# Redesigning a minibinder against an Actinomyces carboxymuconolactone decarboxylase family protein

The target was a carboxymuconolactone decarboxylase family protein from Actinomyces.

Target sequence: MTSINLFTQHSGSLSSLKALTSQVDTAFQAAGLSERLAELINVRVSQINGCAFCLRTHVEAALKAGEQPERLTVLAAWWETQYFDAQERAALGLAEQVTRLGVPEDRSWDDGSLTSEQVGAVVWAATVIGAWNRVVLSSHPKVGPQA

Starting minibinder: GEEERNEAAYILYQLWMKVPPGEAGPEIIQEMLDTLERFVESEDSDRMARLLEIIRERAGELTADQAFILMVHVVFLGDDISLDELRRLIRELL

Predicted structure:
């Protein structure tokens, strides 16, 4: 059974992904979107992709950025709640579309709550966390029942 | 064991992400060293202790990116990486 660890193999690619992450984070904040919202996207995309390592990381980061535990509790069903404002709902909806590669297509996020610059920033944020989800998930394949 | 390894990798990753690409981040590197030391102590391995000292001796020359790469080799490979292999990796990174 092939086993890989991208943290010890292809480290140049990993370093490039970190550099891209930093550039995307900078552009996200320059577009007027908060660090708290960035972490909300990170958590939601990590939920969709099932990356426990990234979930733990970004839940902790979200709380540090001022996110509330109650909101994180319901994030996986955000559309069924009244916890998220118009900007957050647009960002989450768009991030889900990006993560699912637009299948099925749903443009309900496109309600005017995000500027064109903010839309691009959300697309890139969702793309980057998705890449981290893939790198992490590919690097720790299950070997058997362990802690 | 596995629990200590996963915890060390997690903490090292969080520290690494705090330092901008290509920066030294000496305070963060020290925290990474402290984290690696705790992991190495939990493994009770003479080779891993020597691997830690090789990294510690060169820490002043490393960026956080380079330090992270070296330290995750120790965390994930442990006794499967030789002292010579680690020294070679340091030369390649520097």
């Amino acid at each position: 059974m092939t086993s890989i660890n991208l943290f010890t193999q292809h480290s140049g690619s990993l370093s490039s992904l970190k550099a891209l992450t930093s550039q995307v984070d900078t552009a996200f904040q320059a577009a007027g979107l908060s660090e708290r919202l960035a972490e909300l996207i990170n958590v939601r995309v990590s939920q969709i992709n099932g990356c426990a390592f990234c979930l733990r990381t970004h839940v902790e980061a979200a709380l540090k950025a001022g996110e509330q535990p109650e909101r994180l509790t319901v994030l996986a069903a955000w559309w069924e709640t009244q916890y998220f404002d118009a900007q957050e709902r647009a960002a989450l909806g768009l991030a889900e579309q990006v993560t699912r590669l637009g299948v099925p297509e749903d443009r309900s996020w496109d309600d005017g709550s995000l500027t064109s610059e903010q839309v691009g920033a959300v697309v890139w944020a969702a793309t980057v966390i998705g890449a981290w989800n893939r790198v992490v998930l590919s690097s720790h394949p299950k070997v058997g029942p362990q802690a | 064991g596995e629990e200590e390894r996963n915890e060390a990798a997690y903490i090292l990753y969080q520290l690494w992400m705090k330092v901008p690409p290509g920066e030294a981040g000496p305070e963060i590197i020290q925290e990474m060293l402290d984290t690696l030391e705790r992991f190495v102590e939990s493994e009770d391995s003479d080779r891993m202790a020597r691997l830690l000292e090789i990294i510690r001796e060169r820490a002043g020359e490393l960026t956080a990116d380079q330090a992270f790469i070296l330290m995750v080799h120790v965390v994930f490979l442990g006794d499967d990486i030789s002292l010579d292999e680690l020294r070679r990796l340091i030369r390649e990174l520097l």

All structures, and all verdicts on whether binding improved, declined or held, came from computation rather than measurement.

## The contact faces of helices 4 and 1

The first variant combined F68L and V72A, and predicted affinity fell sharply. Phe68 and Val72, in the binder's helix 4, had both rested against target Phe7, and the variant could not be placed reliably on the target. The smaller side chains probably left that ring poorly covered.

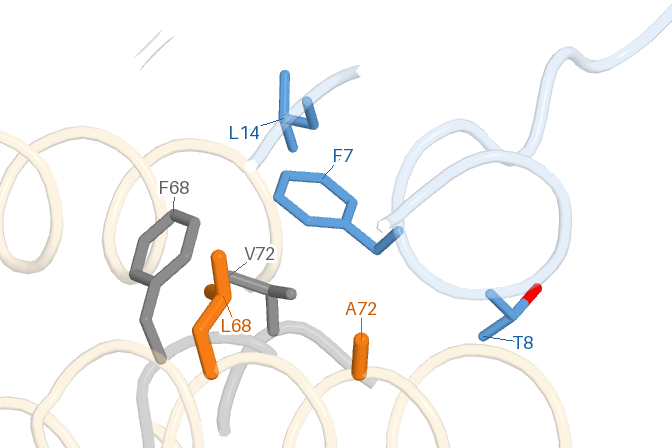
F68L and V72A near target Phe7, Thr8 and Leu14, with old side chains in gray, new ones in orange and target residues in blue. Here and below, any dashes link polar atoms that lie close in one sampled model; some don't hold up in repeat predictions, and the text doesn't count them.

With E2L and E7M in helix 1, the modelled interaction got weaker. Binder Glu2 had made no lasting contact, whereas Glu7 had formed a salt bridge with target Arg56. Methionine cannot pair with that charge, a plausible cost, although the new pose was too uncertain to confirm it.

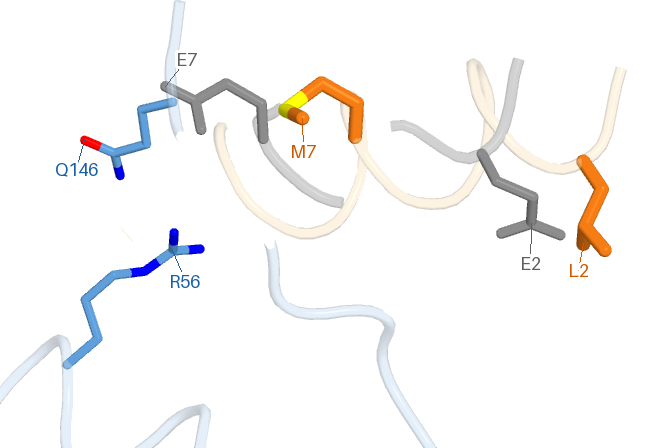
E7M and E2L, shown with target Arg56 and Gln146.

K18R with D65W was predicted to weaken binding greatly. The binder's Lys18 had no regular partner, but Asp65 in helix 4 had formed a salt bridge with the target's Lys18. No dependable complex emerged, perhaps because tryptophan removed the negative charge and added considerable bulk.

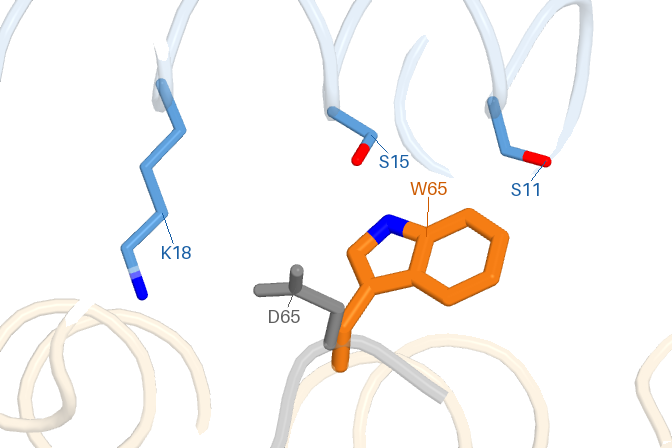
D65W beside target Ser11, Ser15 and Lys18.

Y10N and K18W, both in helix 1, brought a steep fall in predicted affinity. Binder Tyr10 had lain against target Phe53, Arg56, Thr57 and Glu60, and hydrogen-bonded to Glu60. Asparagine may be too short to span that surface, but the binding mode was unresolved and the new tryptophan could share the blame.

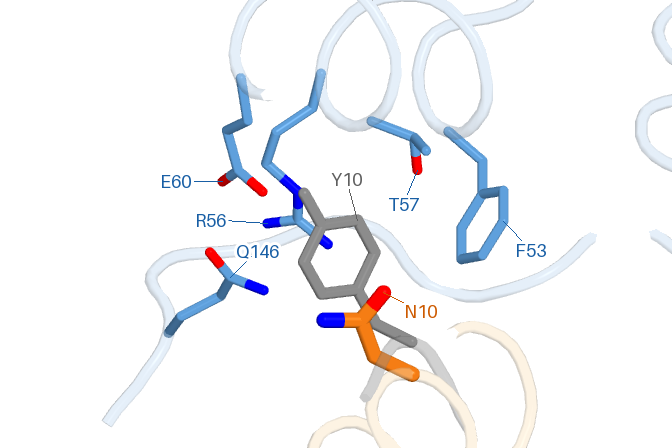
Y10N among target Phe53, Arg56, Thr57 and Glu60.

## Helix 1 and the loop that follows it

When N6T and Q14N were made in the still unchanged starting design, predicted affinity rose. Binder Asn6 had lacked a stable contact, while Thr6 grazed target Val143. Shortening Gln14 gave up a hydrogen bond to target Glu60 and left only a faint contact with Thr57. Binder Met17 also gained contact with target Thr21. These small shifts do not clearly explain the gain. Both replacements were carried forward.

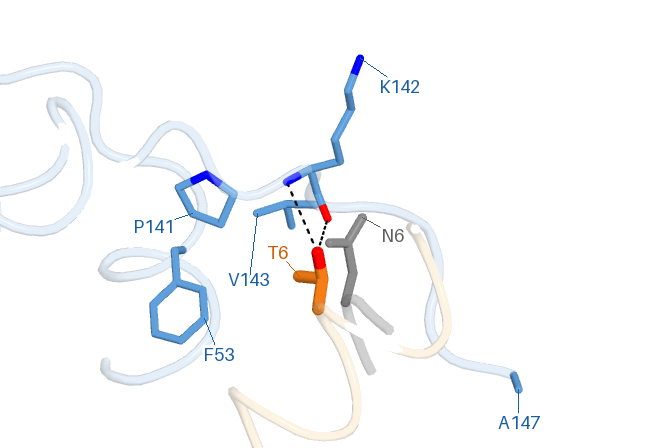
N6T with target Phe53, Pro141, Lys142 and Val143.

Adding W16D and P21D to the best design so far made the modelled interaction much weaker. Binder Trp16 had nestled against target Leu14, Lys18 and Trp132, with a backbone hydrogen bond to Lys18, and Pro21 in the loop had met target Ala19 and Ser22. The variant found no convincing placement. Small, charged aspartates were probably poor substitutes for these largely nonpolar rings.

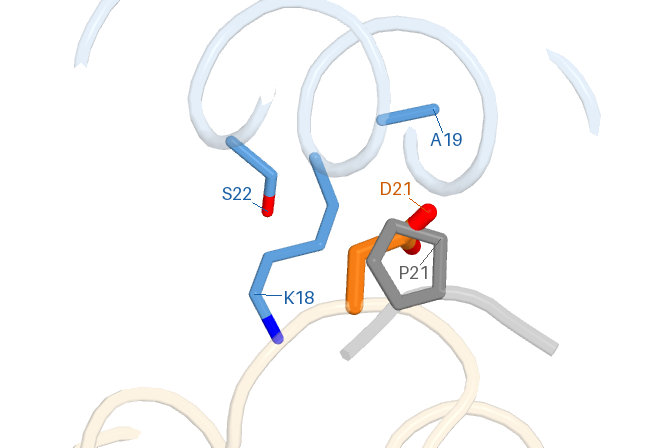
P21D near target Lys18, Ala19 and Ser22.

Y13I alone was predicted to weaken binding severely. Tyr13, in the binder's helix 1, had leaned on target Phe53 and Trp132, and without it the pose became uncertain. Isoleucine is hydrophobic too, so this aromatic patch seems to need the reach or flat shape of a ring.

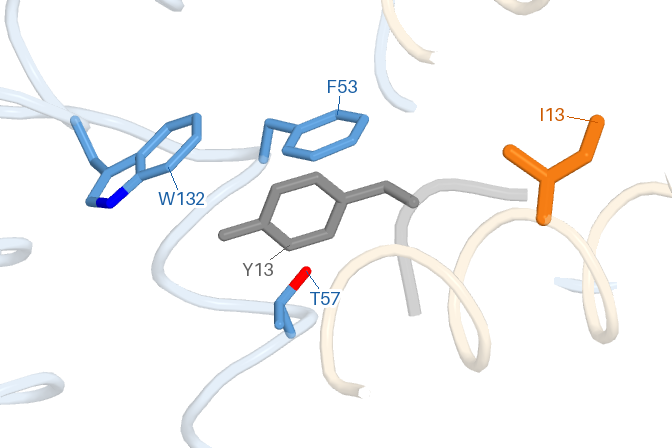
Y13I laid onto the earlier design's pose, with target Phe53, Thr57 and Trp132.

The variant carrying Y10E and M17Q had far lower predicted affinity and no reliable pose. Binder Tyr10 had covered target Phe53, Arg56 and Thr57 and bonded to Glu60, while Met17 had touched target Lys18 and Thr21. Glutamate may have been repelled by Glu60, and glutamine offers less nonpolar surface than methionine. The two effects could not be separated.

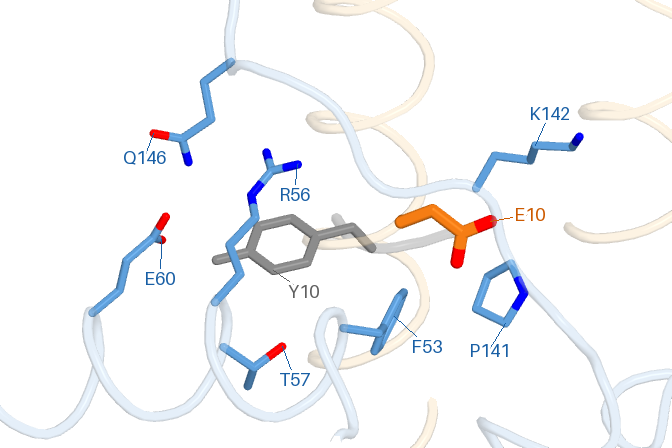
Y10E overlaid on the earlier design's pose, with target Phe53, Arg56, Thr57 and Glu60.

## Around target Phe53, Arg56 and the C-terminal tail

The single replacement A9F was predicted to strengthen binding. Ala9 in helix 1 had made no consistent contact, but Phe9 reached target Phe7, Phe53 and Pro141. The ring probably filled unused hydrophobic space, outweighing the loss of binder Met17's contact with target Thr21. This variant became the best design so far.

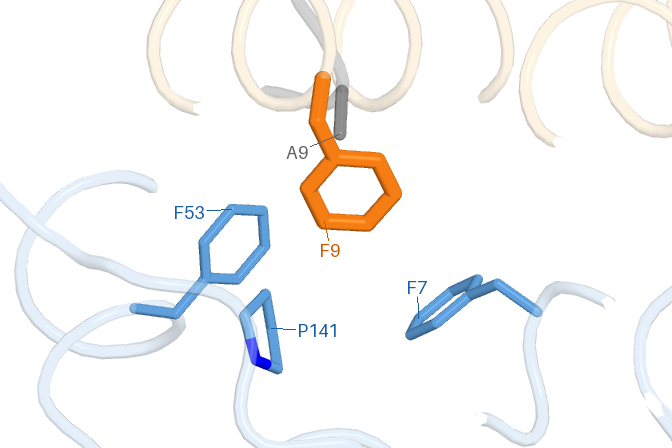
A9F with target Phe7, Phe53 and Pro141.

With T6D and D44G, the modelled interaction got stronger, and both were kept. Binder Thr6 had by then been touching target Lys142 and Val143. Asp6 retained only Lys142, with which binder Glu2 lost contact. Position 44, in a binder loop, had no regular target partner before or after. A negative charge near the lysine may have helped, but the contacts do not settle which replacement mattered.

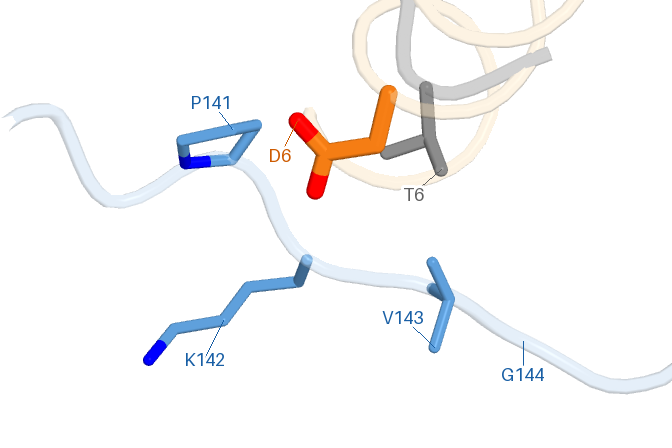
T6D beside target Pro141, Lys142, Val143 and Gly144.

Y10Q and L77M raised predicted affinity, giving a new best design so far. Binder Gln10 stayed against target Phe53 and exchanged the tyrosine's hydrogen bond to Glu60 for bonds to Arg56 and Thr57. In helix 4, Met77 reached target Thr8, where leucine had made no lasting contact. Binder Asp6 gained a salt bridge with target Arg56, contact with Val143 and a hydrogen bond to the Gly144 backbone. Meanwhile, binder Glu7 lost its bridge to Arg56, and Phe9 left target Pro141.

Glutamine is longer than asparagine and lacks glutamate's charge, which may explain why it suited position 10. Each of the three came with a different second replacement, however, so the comparison is only suggestive.

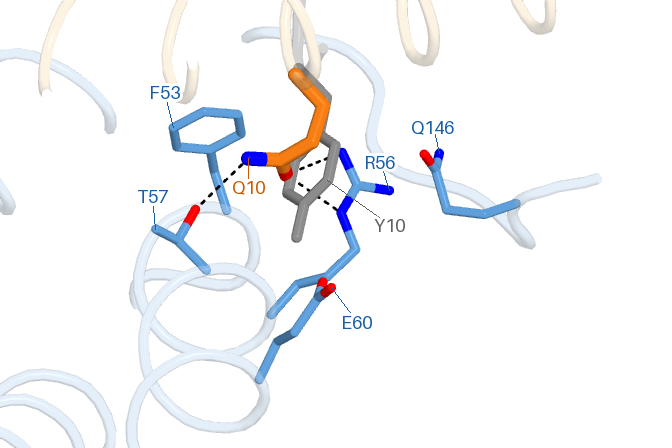
Y10Q among target Phe53, Arg56, Thr57 and Glu60.

Y13P with P21Q made the modelled interaction far weaker. Binder Pro13 held none of the tyrosine's contacts with target Phe53, Thr57 and Trp132, and Gln21 kept target Ala19 but lost Ser22. Binder Asp6 also let go of target Arg56, Val143 and Gly144. A salt bridge from Glu2 to target Lys142 and Phe9's return to target Pro141 did not compensate. Removing the aromatic ring was probably costly, as with Y13I, and proline may also have distorted helix 1.

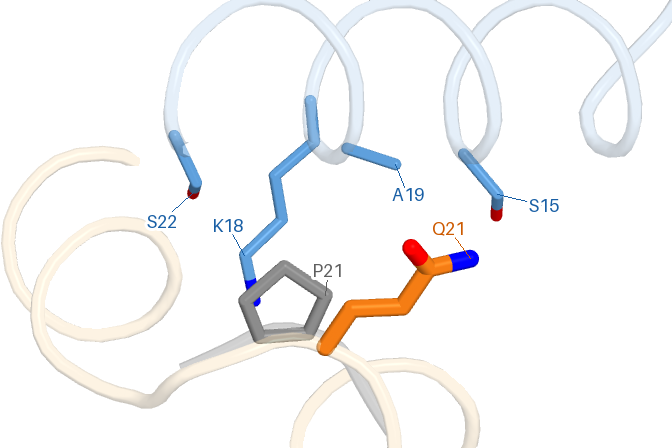
P21Q near target Ser15, Lys18, Ala19 and Ser22.

## The edges of the interface

After E2A and N14Q, predicted affinity fell a long way. Ala2 lost the contact that binder Glu2 had regained with target Lys142, while Gln14 restored the hydrogen bond to target Glu60. Binder Gln10 settled against target Arg56 and bonded to Glu60 and Gln146 instead of Thr57. Asp6 lost a bond to target Gln146, and binder Phe76 lost contact with target Phe7. The longer side chain at position 14 may have disturbed the neighbouring polar network, so new hydrogen bonds alone were a poor guide.

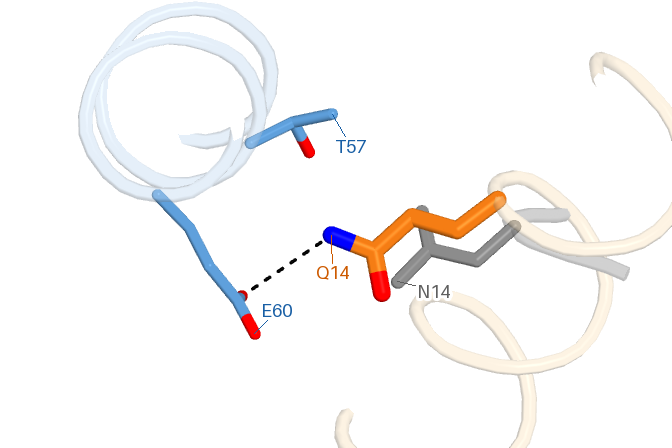
N14Q with target Thr57 and Glu60.

F76I, in helix 4, left predicted affinity about the same and was not adopted. Isoleucine preserved the contacts with target Asn5 and Thr8 but not Phe7, and binder Asp6 slipped away from target Val143. Unlike position 13, this site appeared to accept a branched hydrophobic side chain in place of a ring.

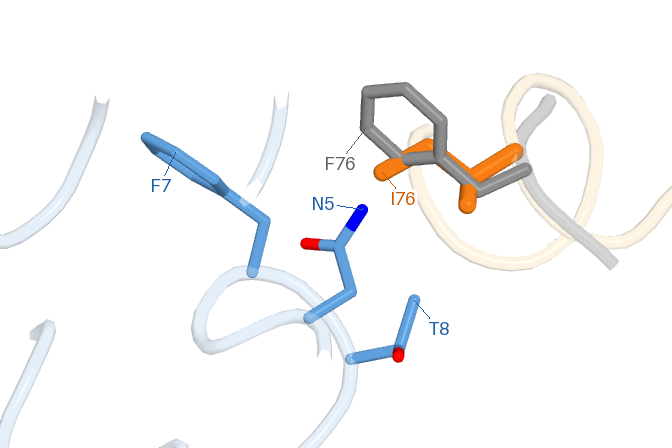
F76I beside target Asn5, Phe7 and Thr8.

Together, N14H and P20Y were predicted to weaken binding markedly. Binder position 14 traded a glancing contact with target Thr57 for one with Lys64. In the loop, Pro20 had brushed target Lys18, whereas Tyr20 brushed Ser22 and Thr26. Binder Gln10, Tyr13 and Met17 gained contacts with target Arg56, Phe7 and Trp132, respectively, but Asp6 lost target Val143 and Asp65 lost its salt bridge to target Lys18. The bulkier residues may have nudged the binder into a less favorable position.

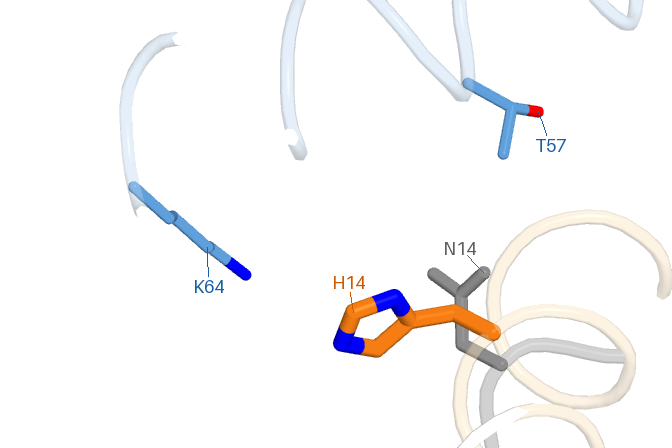
N14H with target Thr57 and Lys64.

With E3Q and E7P, the modelled interaction was essentially unchanged, and neither was retained. Binder Glu3 had only skimmed target Pro145, and Gln3 made no stable contact. Glu7 had lightly touched target Gln146 and Ala147, and Pro7 still grazed Gln146. Position 7 may have become more tolerant since the E7M variant because binder Asp6 had taken over the salt bridge to target Arg56.

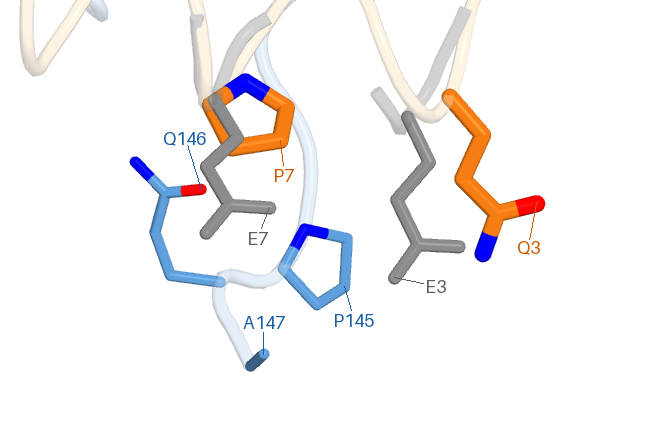
E7P and E3Q near target Pro145, Gln146 and Ala147.

## The interface as a whole

The best design overall was the variant that added Y10Q and L77M. It differed from the start by N6D, A9F, Y10Q, Q14N, D44G and L77M, and its predicted affinity was far higher, with a confidently modelled interface.

Final sequence: GEEERDEAFQILYNLWMKVPPGEAGPEIIQEMLDTLERFVESEGSDRMARLLEIIRERAGELTADQAFILMVHVVFMGDDISLDELRRLIRELL

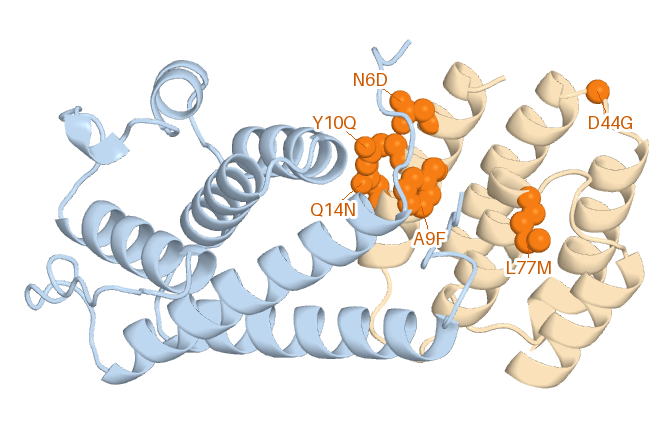
The whole final complex, with the target in pale blue, the binder in pale orange and side chains that differ from the start as orange spheres.

The predictions favor a binder whose helix 1 presents aromatic side chains at positions 9, 13 and 16 to target Phe7, Leu14, Phe53 and Trp132. The evidence is clearest for Phe9 and Tyr13, whose positions were tested singly. Beside them, the favored polar residues are Asp6, facing target Arg56 and the tail, a neutral Gln10 bonding to Arg56 and Thr57, and a compact Asn14, though all three were judged in paired replacements.

On helix 4, the models favor keeping Phe68 and Val72 against target Phe7, and Asp65 opposite target Lys18. Binder His73 and Met77 meet target Thr8, and position 76 accepts phenylalanine or isoleucine. The predictions argue against removing the ring at position 13. Less directly, they discourage shrinking positions 68 and 72, aspartates at 16 and 21, asparagine or glutamate at 10, and added bulk at 14, 20 or 65.